Engineer: The target is peptidyl-prolyl cis-trans isomerase from Capnocytophaga canimorsus.

Target sequence: MNTYVDSEHGFKYHYIRQNPEATYTAKFGDIVTYTYGITNLEGKTIYEITPTPLVYYVDKEELFYGLRTALKILKENETARFFFPSEIAFGYHGDKNKIGSNQPIIVEVTVLKIEKEEKSTSENQQ

Starting minibinder: DMTEKELKKEFEKTLKKLAKKAKMSKKEVKRYLASFDAAHAAAGKRGYRQAIRYLKRKIKELE

Folding the sequences together gives this model.
Amino acid sequence: MNTYVDSEHGFKYHYIRQNPEATYTAKFGDIVTYTYGITNLEGKTIYEITPTPLVYYVDKEELFYGLRTALKILKENETARFFFPSEIAFGYHGDKNKIGSNQPIIVEVTVLKIEKEEKSTSENQQ
Amino acid sequence: DMTEKELKKEFEKTLKKLAKKAKMSKKEVKRYLASFDAAHAAAGKRGYRQAIRYLKRKIKELE
């Protein structure tokens, strides 16, 4: 059974794969390795999930807000499908490519790895 | 500092090298090419650079 979660950020999501052995979610300065893909609300692919993983330095780099939030929700080795209204995705302007104005999207995100920032030094170090 | 056009060209060049070394099918190459657009959608030029770096790492693993 898919259990949908209403986030406090104006979107819903449900897990495709949970990792009950994990307890940690990414925090400022952590390094998240992930993959993702985007469909429209009817499930038609806009951007395919790819074999080239991406890296996000939490809150030190820009990502569209929905994805940024998703990467702080998922634990290592988790996959979820996020239903983003346009205002937390690409908004009025779209992405200037395949996502048009005011287009809501479904984003499937997998977190492959979370690396903690080295805490023995300053959190804001490079 | 590379432009987006230059980064796309570098990605395509790097992917051709990987495809030859890893004997990738046409379908696999097309899938990798599509991932470049997804990387840009997430993080702009930084997404492009990350995708290129990943391909270069994969090439080195095969040497």
């Amino acid at each position: 059974m898919n259990t949908y979660v209403d986030s406090e950020h104006g979107f819903k999501y449900h897990y495709i794969r949970q990792n009950p052995e994990a307890t940690y979610t990414a925090k400022f300065g952590d390094i998240v390795t992930y993959t993702y893909g985007i469909t429209n609300l009817e499930g038609k692919t806009i951007y395919e999930i790819t074999p080239t993983p991406l890296v996000y330095y939490v809150d030190k780099e820009e990502l569209f807000y929905g994805l940024r939030t998703a990467l702080k929700i998922l634990k290592e080795n988790e996959t979820a499908r996020f239903f983003f209204p346009s205002e937390i995705a690409f908004g009025y302007h779209g992405d200037k490519n395949k996502i048009g104005s005011n287009q809501p999207i479904i984003v499937e995100v997998t977190v492959l790895k979370i690396e903690k920032e080295e805490k023995s030094t300053s959190e804001n170090q490079q | 500092d590379m432009t987006e056009k230059e980064l796309k060209k570098e990605f395509e060049k790097t992917l051709k090298k990987l495809a030859k070394k890893a004997k990738m099918s046409k379908k696999e190459v097309k899938r990798y090419l599509a991932s470049f657009d997804a990387a840009h959608a997430a993080a702009g030029k930084r997404g492009y650079r990350q995708a290129i770096r990943y391909l270069k790492r994969k090439i080195k693993e095969l040497e």

Analyst: Every structure and binding effect here is computed rather than measured.

Engineer: Does A42V make this binder stickier to the target?

Analyst: No, less sticky, by prediction. Ala42, in the binder's second helix, rests against the target's Tyr36 and makes a backbone hydrogen bond to it. The valine variant has no reliable pose, so its contacts cannot explain the drop. The starting design stays.

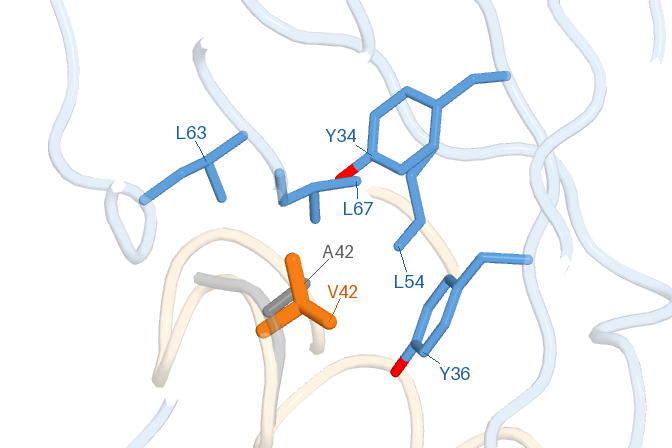
A42V near the target's Tyr36, Leu63 and Leu67, with the old side chain gray, the new one orange and target residues blue. Only one of the repeated predictions is pictured each time, with dashes for its possible hydrogen bonds; the text counts only contacts that most of the models share.

Engineer: Does binding get worse or better with A39E?

Analyst: Worse, most likely, in the model. The binder's Ala39 lies against the target's Leu54, and with glutamate no trustworthy pose emerges. A larger, charged side chain may sit poorly beside that oily leucine. Alanine stays.

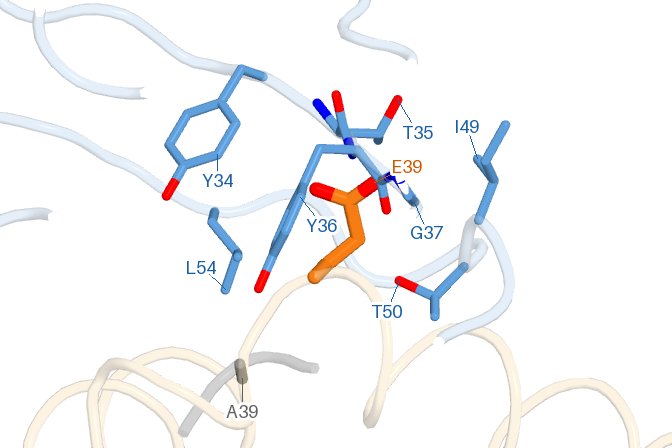
A39E, laid onto the earlier design's pose, near the target's Tyr36, Thr50 and Leu54.

Engineer: Does the variant with L33E and A42V bind more tightly than the best design so far?

Analyst: No, it is predicted to bind about as tightly. Binder position 33 makes no lasting target contact as either residue. Val42 trades the backbone hydrogen bond for packing that reaches the target's Leu67 as well as Tyr36, while the binder's Tyr32 loses the target's Thr52. The contacts don't explain why the pair fares better than A42V alone. Neither edit is kept.

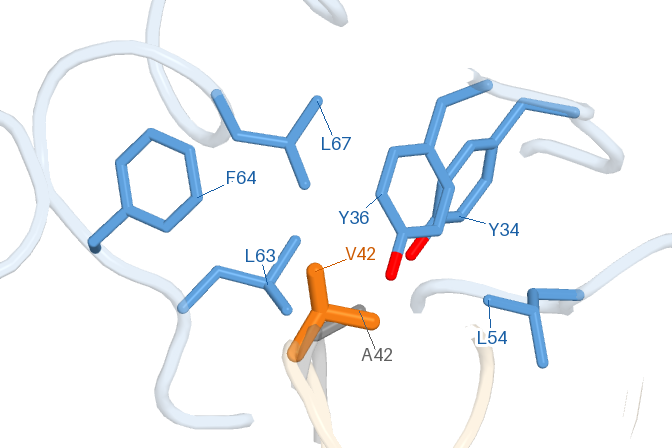
A42V near the target's Tyr36, Leu54 and Leu67.

Engineer: Does A42W make the binder stickier?

Analyst: No, it is predicted to be far less sticky. Where alanine fits against the target's Tyr36, tryptophan yields no dependable pose. Its double ring is probably too bulky for the space, and the edit is dropped.

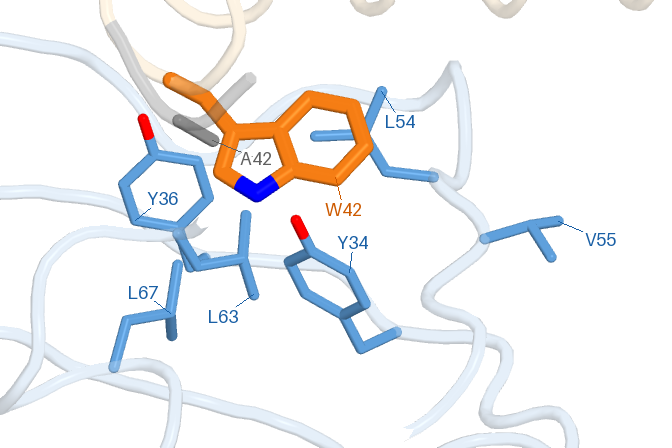
A42W, laid onto the earlier design's pose, near the target's Tyr36, Leu54 and Leu63.

Engineer: Is binding worse or better with A38N?

Analyst: Better, according to the prediction. Ala38, in the second helix, touches the target's Tyr36 and Tyr47. Asparagine keeps the backbone hydrogen bond to Tyr36, packs against Tyr36 and Thr50, and adds hydrogen bonds to the target backbone at Tyr36 and Glu48. An amide can both donate and accept such bonds, which plausibly explains the gain. The binder's Asp37 also forms a salt bridge with the target's Lys98, though Tyr32 lets go of the target's Thr52. A38N is carried forward.

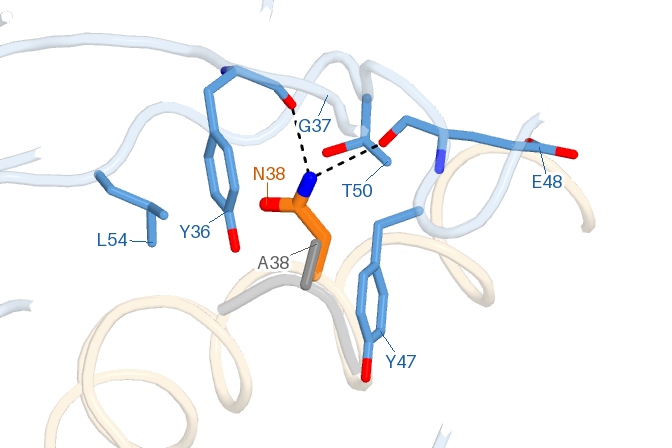
A38N among the target's Tyr36, Tyr47, Glu48 and Thr50.

Engineer: With R31W and A42V added, does it bind more tightly than the best design so far?

Analyst: Yes, more tightly, as modelled. The binder's Arg31 touches only Pro51 in a target loop. Tryptophan lays its broad ring against Thr50 and Pro51 and hydrogen-bonds to the backbone of Ile49. Val42 gives up its backbone bond but nestles among the target's hydrophobic Tyr36, Leu63 and Leu67. The binder's Ser35 switches from packing against the target's Thr50 to hydrogen-bonding with it. Both edits are kept, but the credit cannot be divided, and valine brings no gain in the earlier rounds.

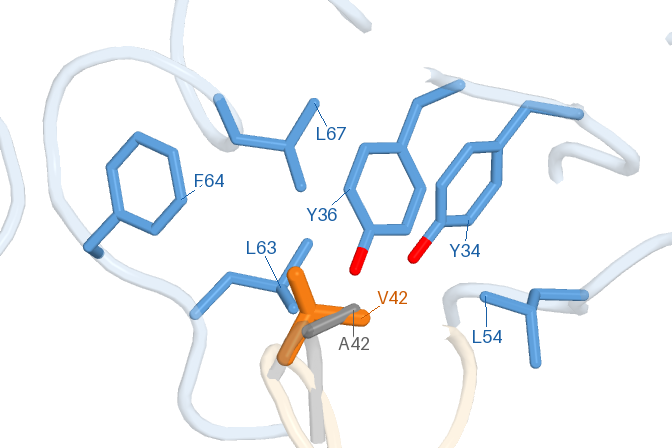
A42V beside the target's Tyr36, Leu63, Phe64 and Leu67.

Engineer: Do W31I and A34E together make it stickier?

Analyst: No, much less sticky, the prediction says, and the pose becomes uncertain. Isoleucine lacks tryptophan's flat ring and its hydrogen bond donor for the target's Ile49. The binder's Ala34 touches the target's Glu48, so glutamate there could set like charges side by side. Either might be responsible, and both are discarded.

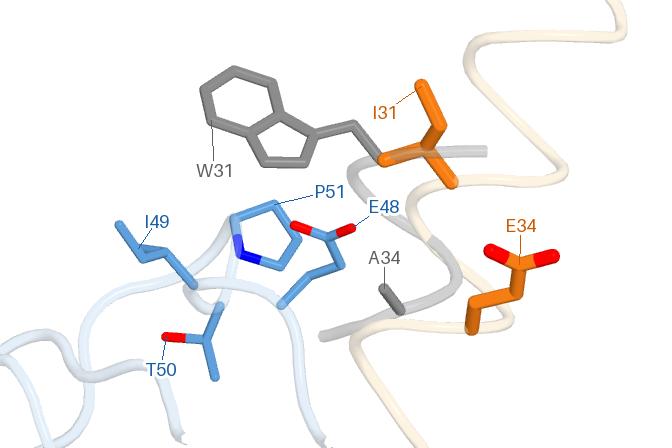
W31I and A34E beside the target's Glu48, Ile49, Thr50 and Pro51.

Engineer: Does binding get worse or better with S35V?

Analyst: Far worse, by prediction. The binder's Ser35 hydrogen-bonds to the target's Thr50 and Thr52, including the Thr52 backbone. Valine produces no credible pose. It has no hydroxyl for those bonds, and its branching may crowd the loop. Serine stays.

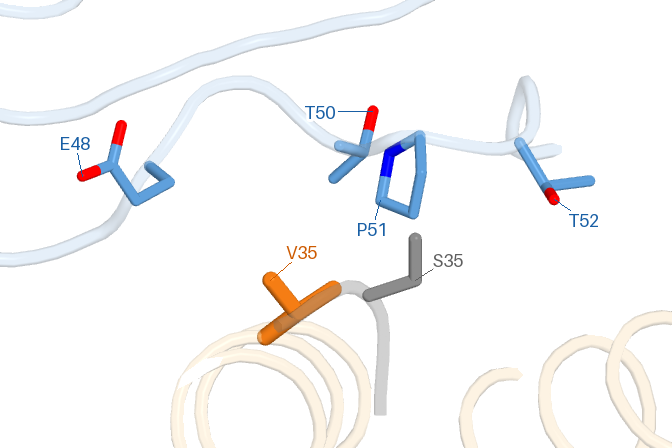
S35V beside the target's Thr50, Pro51 and Thr52.

Engineer: Does the A41Q variant bind more tightly than the best design so far?

Analyst: No, less tightly, in the model. Like Ala41, glutamine touches the target's Tyr47, and it adds hydrogen bonds to Tyr36 and Asp95. The binder's Asn38 and Val42 gain contacts with the target's Thr50 and Leu54, respectively. But Val42 loses the target's Leu67, and the binder's Ser35 and Arg46 lose hydrogen bonds to Thr50 and the Glu62 backbone. The longer side chain may disturb more than it adds, so alanine stays.

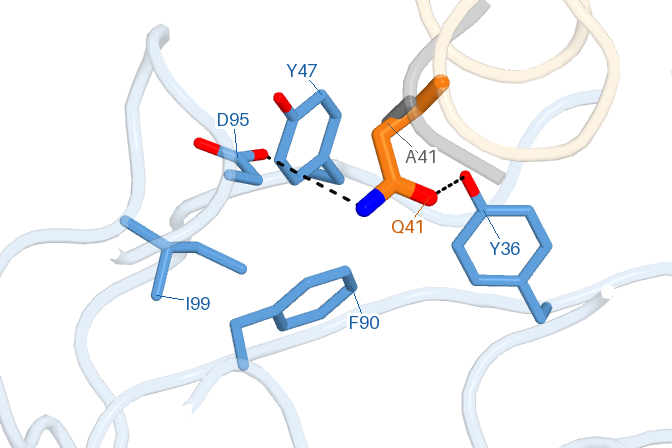
A41Q near the target's Tyr36, Tyr47 and Asp95.

Engineer: Does A34S make the binder stickier?

Analyst: Yes, it is predicted to be stickier. Serine keeps alanine's packing against the target's Glu48 and adds a hydrogen bond to it. A small, neutral hydroxyl seems a good partner for that acidic residue. Next door, the binder's Ser35 returns from hydrogen-bonding with the target's Thr50 to packing against it. A34S is carried forward.

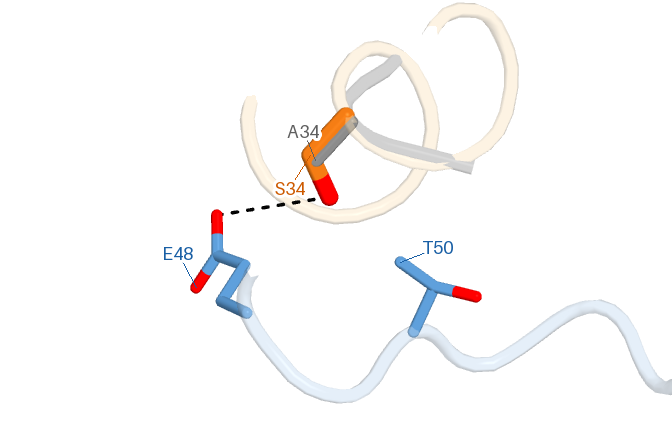
A34S beside the target's Glu48 and Thr50.

Engineer: Is binding worse or better with A51I?

Analyst: Much worse, as computed. Ala51, in the binder's third helix, only grazes the target's Thr52, whereas isoleucine presses against Thr52 and Leu54. The binder's Asn38 and Ala39 gain contacts too, but its Ser34 loses the target's Glu48 entirely and its Asp37 leaves Tyr47. The extra bulk may change how the second helix sits. The edit is dropped.

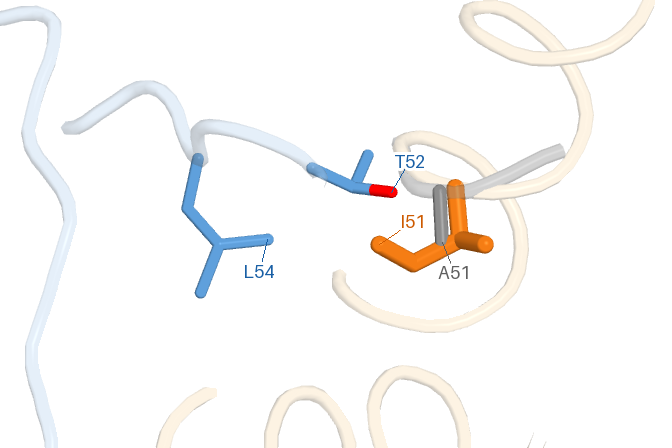
A51I next to the target's Thr52 and Leu54.

Engineer: Does the variant with Y32Q and R46V bind more tightly than the best design so far?

Analyst: No, it is expected to bind less tightly. The binder's Tyr32 covers the target's Pro51 and Thr52, which glutamine merely brushes. Arg46, in the third helix, forms a salt bridge with the target's Glu61 and a hydrogen bond to the Glu62 backbone, and the short, uncharged valine makes neither. The binder shifts, bringing its Phe11 and Phe36 against the target while its Trp31 and Ser34 lose their hydrogen bonds. Either edit could cause this, and neither is kept.

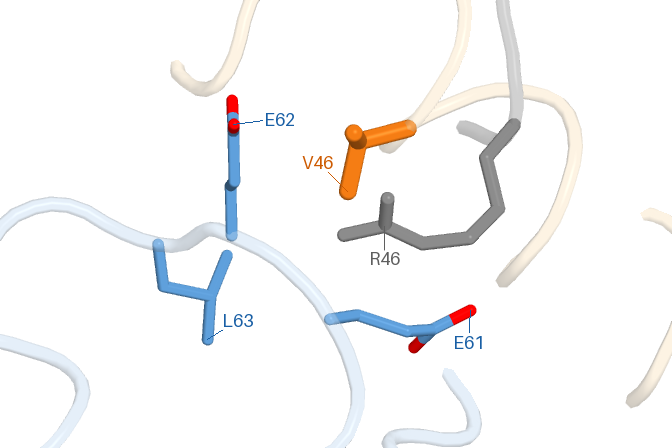
R46V near the target's Glu61, Glu62 and Leu63.

Engineer: Do Y32R and G47N make it stickier?

Analyst: No, far less sticky in the prediction, with no convincing pose. Arginine replaces the ring over the target's Pro51 and Thr52 with a flexible, charged chain. The binder's Gly47 just skims the target's Leu54, where asparagine may lack room. Their effects cannot be separated, and both are set aside.

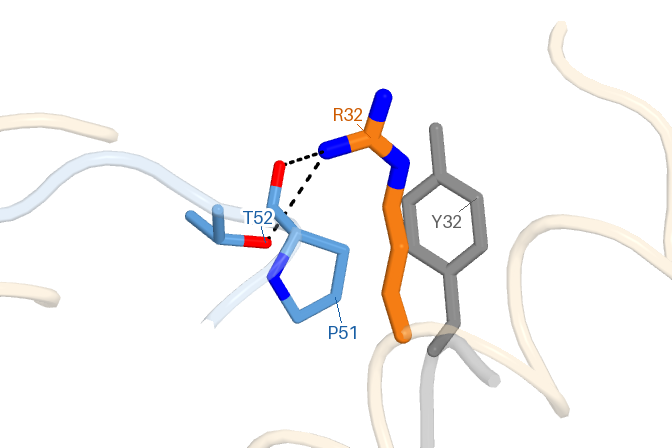
Y32R beside the target's Pro51 and Thr52.

Engineer: Does binding get worse or better with Q50Y?

Analyst: Worse, the model suggests. Gln50, in the binder's third helix, touches the target's Val55 and hydrogen-bonds to its backbone. Tyrosine loses that bond, although it packs against Val55, Tyr57 and Glu61 and hydrogen-bonds to Glu61. The binder's Ser35 also regains its bond to the target's Thr50. The bond to the strand's backbone may be worth more than these additions, so glutamine stays.

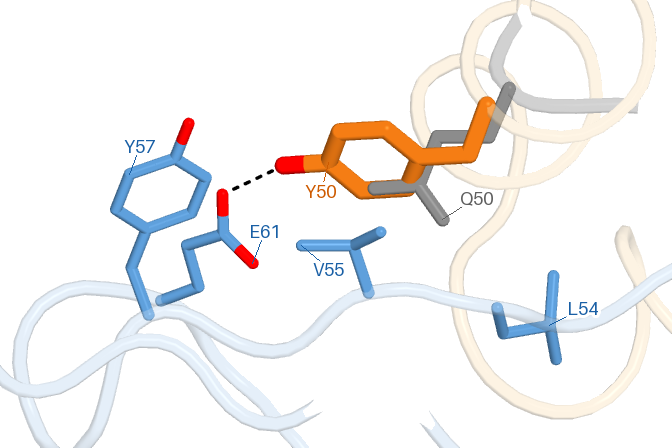
Q50Y near the target's Val55, Tyr57 and Glu61.

Engineer: With S35T and D37W, does it bind more tightly than the best design so far?

Analyst: No, much less tightly, by prediction, and no reliable pose is found. Threonine retains a hydroxyl where the binder's Ser35 meets the target's Thr50 and Thr52, but it branches like valine, so crowding could account for both results. Tryptophan is also far larger than Asp37, which touches the target's Tyr47. The cause remains open, and neither edit is kept.

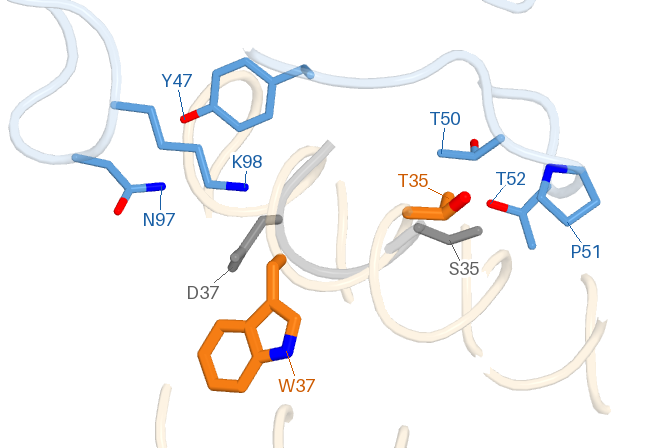
S35T and D37W, laid onto the earlier design's pose, near the target's Tyr47, Thr50, Thr52 and Lys98.

Engineer: Do A41F and V42M make the binder stickier?

Analyst: No, they are predicted to make it far less sticky. Phenylalanine extends alanine's contact with the target's Tyr47 to Phe90 and Asp95. Methionine keeps valine's contacts with the target's Tyr36, Leu63 and Leu67 but swaps Phe64 for Leu54. Meanwhile the binder's Ser35 stops packing against Thr50, and its Asp37 leaves Tyr47. The larger pair may seat the helix less snugly, though neither edit can be singled out. Both are dropped.

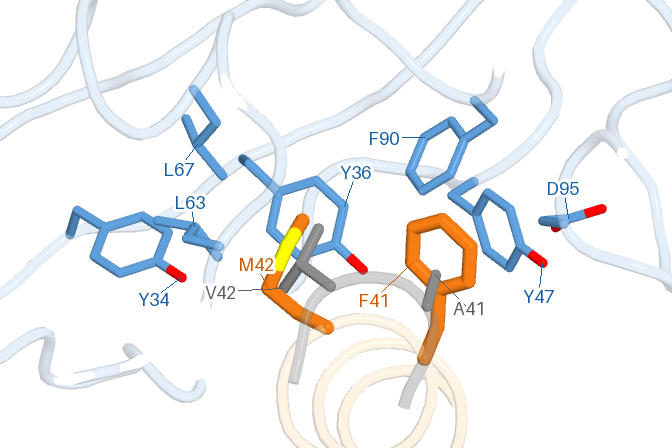
A41F and V42M among the target's Tyr36, Tyr47, Leu63, Leu67 and Phe90.

Engineer: Which design is best overall?

Analyst: The one carrying R31W, A34S, A38N and A42V. It is predicted to bind far better than the start, with a confidently modelled interface.

Final sequence: DMTEKELKKEFEKTLKKLAKKAKMSKKEVKWYLSSFDNAHAVAGKRGYRQAIRYLKRKIKELE

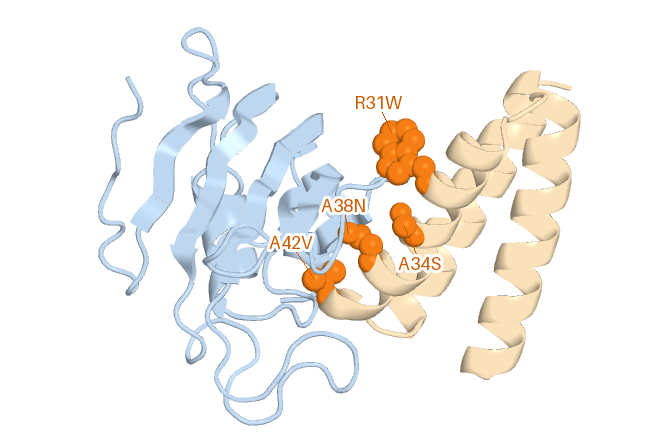
The whole final complex, with the target pale blue, the binder pale orange and the side chains that differ from the start as orange spheres.

Engineer: What does this target want from a binder?

Analyst: The predictions favor a helix fitted closely along the target's loop from Tyr47 to Thr52. On the binder, that means serines at 34 and 35, hydrogen-bonding to Glu48 and Thr52, and asparagine at 38, reaching the backbone of Tyr36 and Glu48. Aromatic rings at 31 and 32 cover Pro51, though they are only ever edited in pairs with other positions. Valine at 42 fills the hydrophobic patch of Tyr36, Leu63, Phe64 and Leu67, but appears in an improvement only alongside Trp31 and Asn38. From the third helix, Arg46 pairs with the target's Glu61, Gln50 holds the Val55 backbone, and Tyr54 rests on Thr52 and Pro53.

The predictions disfavor branching at binder position 35, glutamate at 39, tryptophan at 42, tyrosine at 50, and the larger replacements tried for the alanines at 41 and 51. Extra contacts appear to help only when the surrounding fit survives.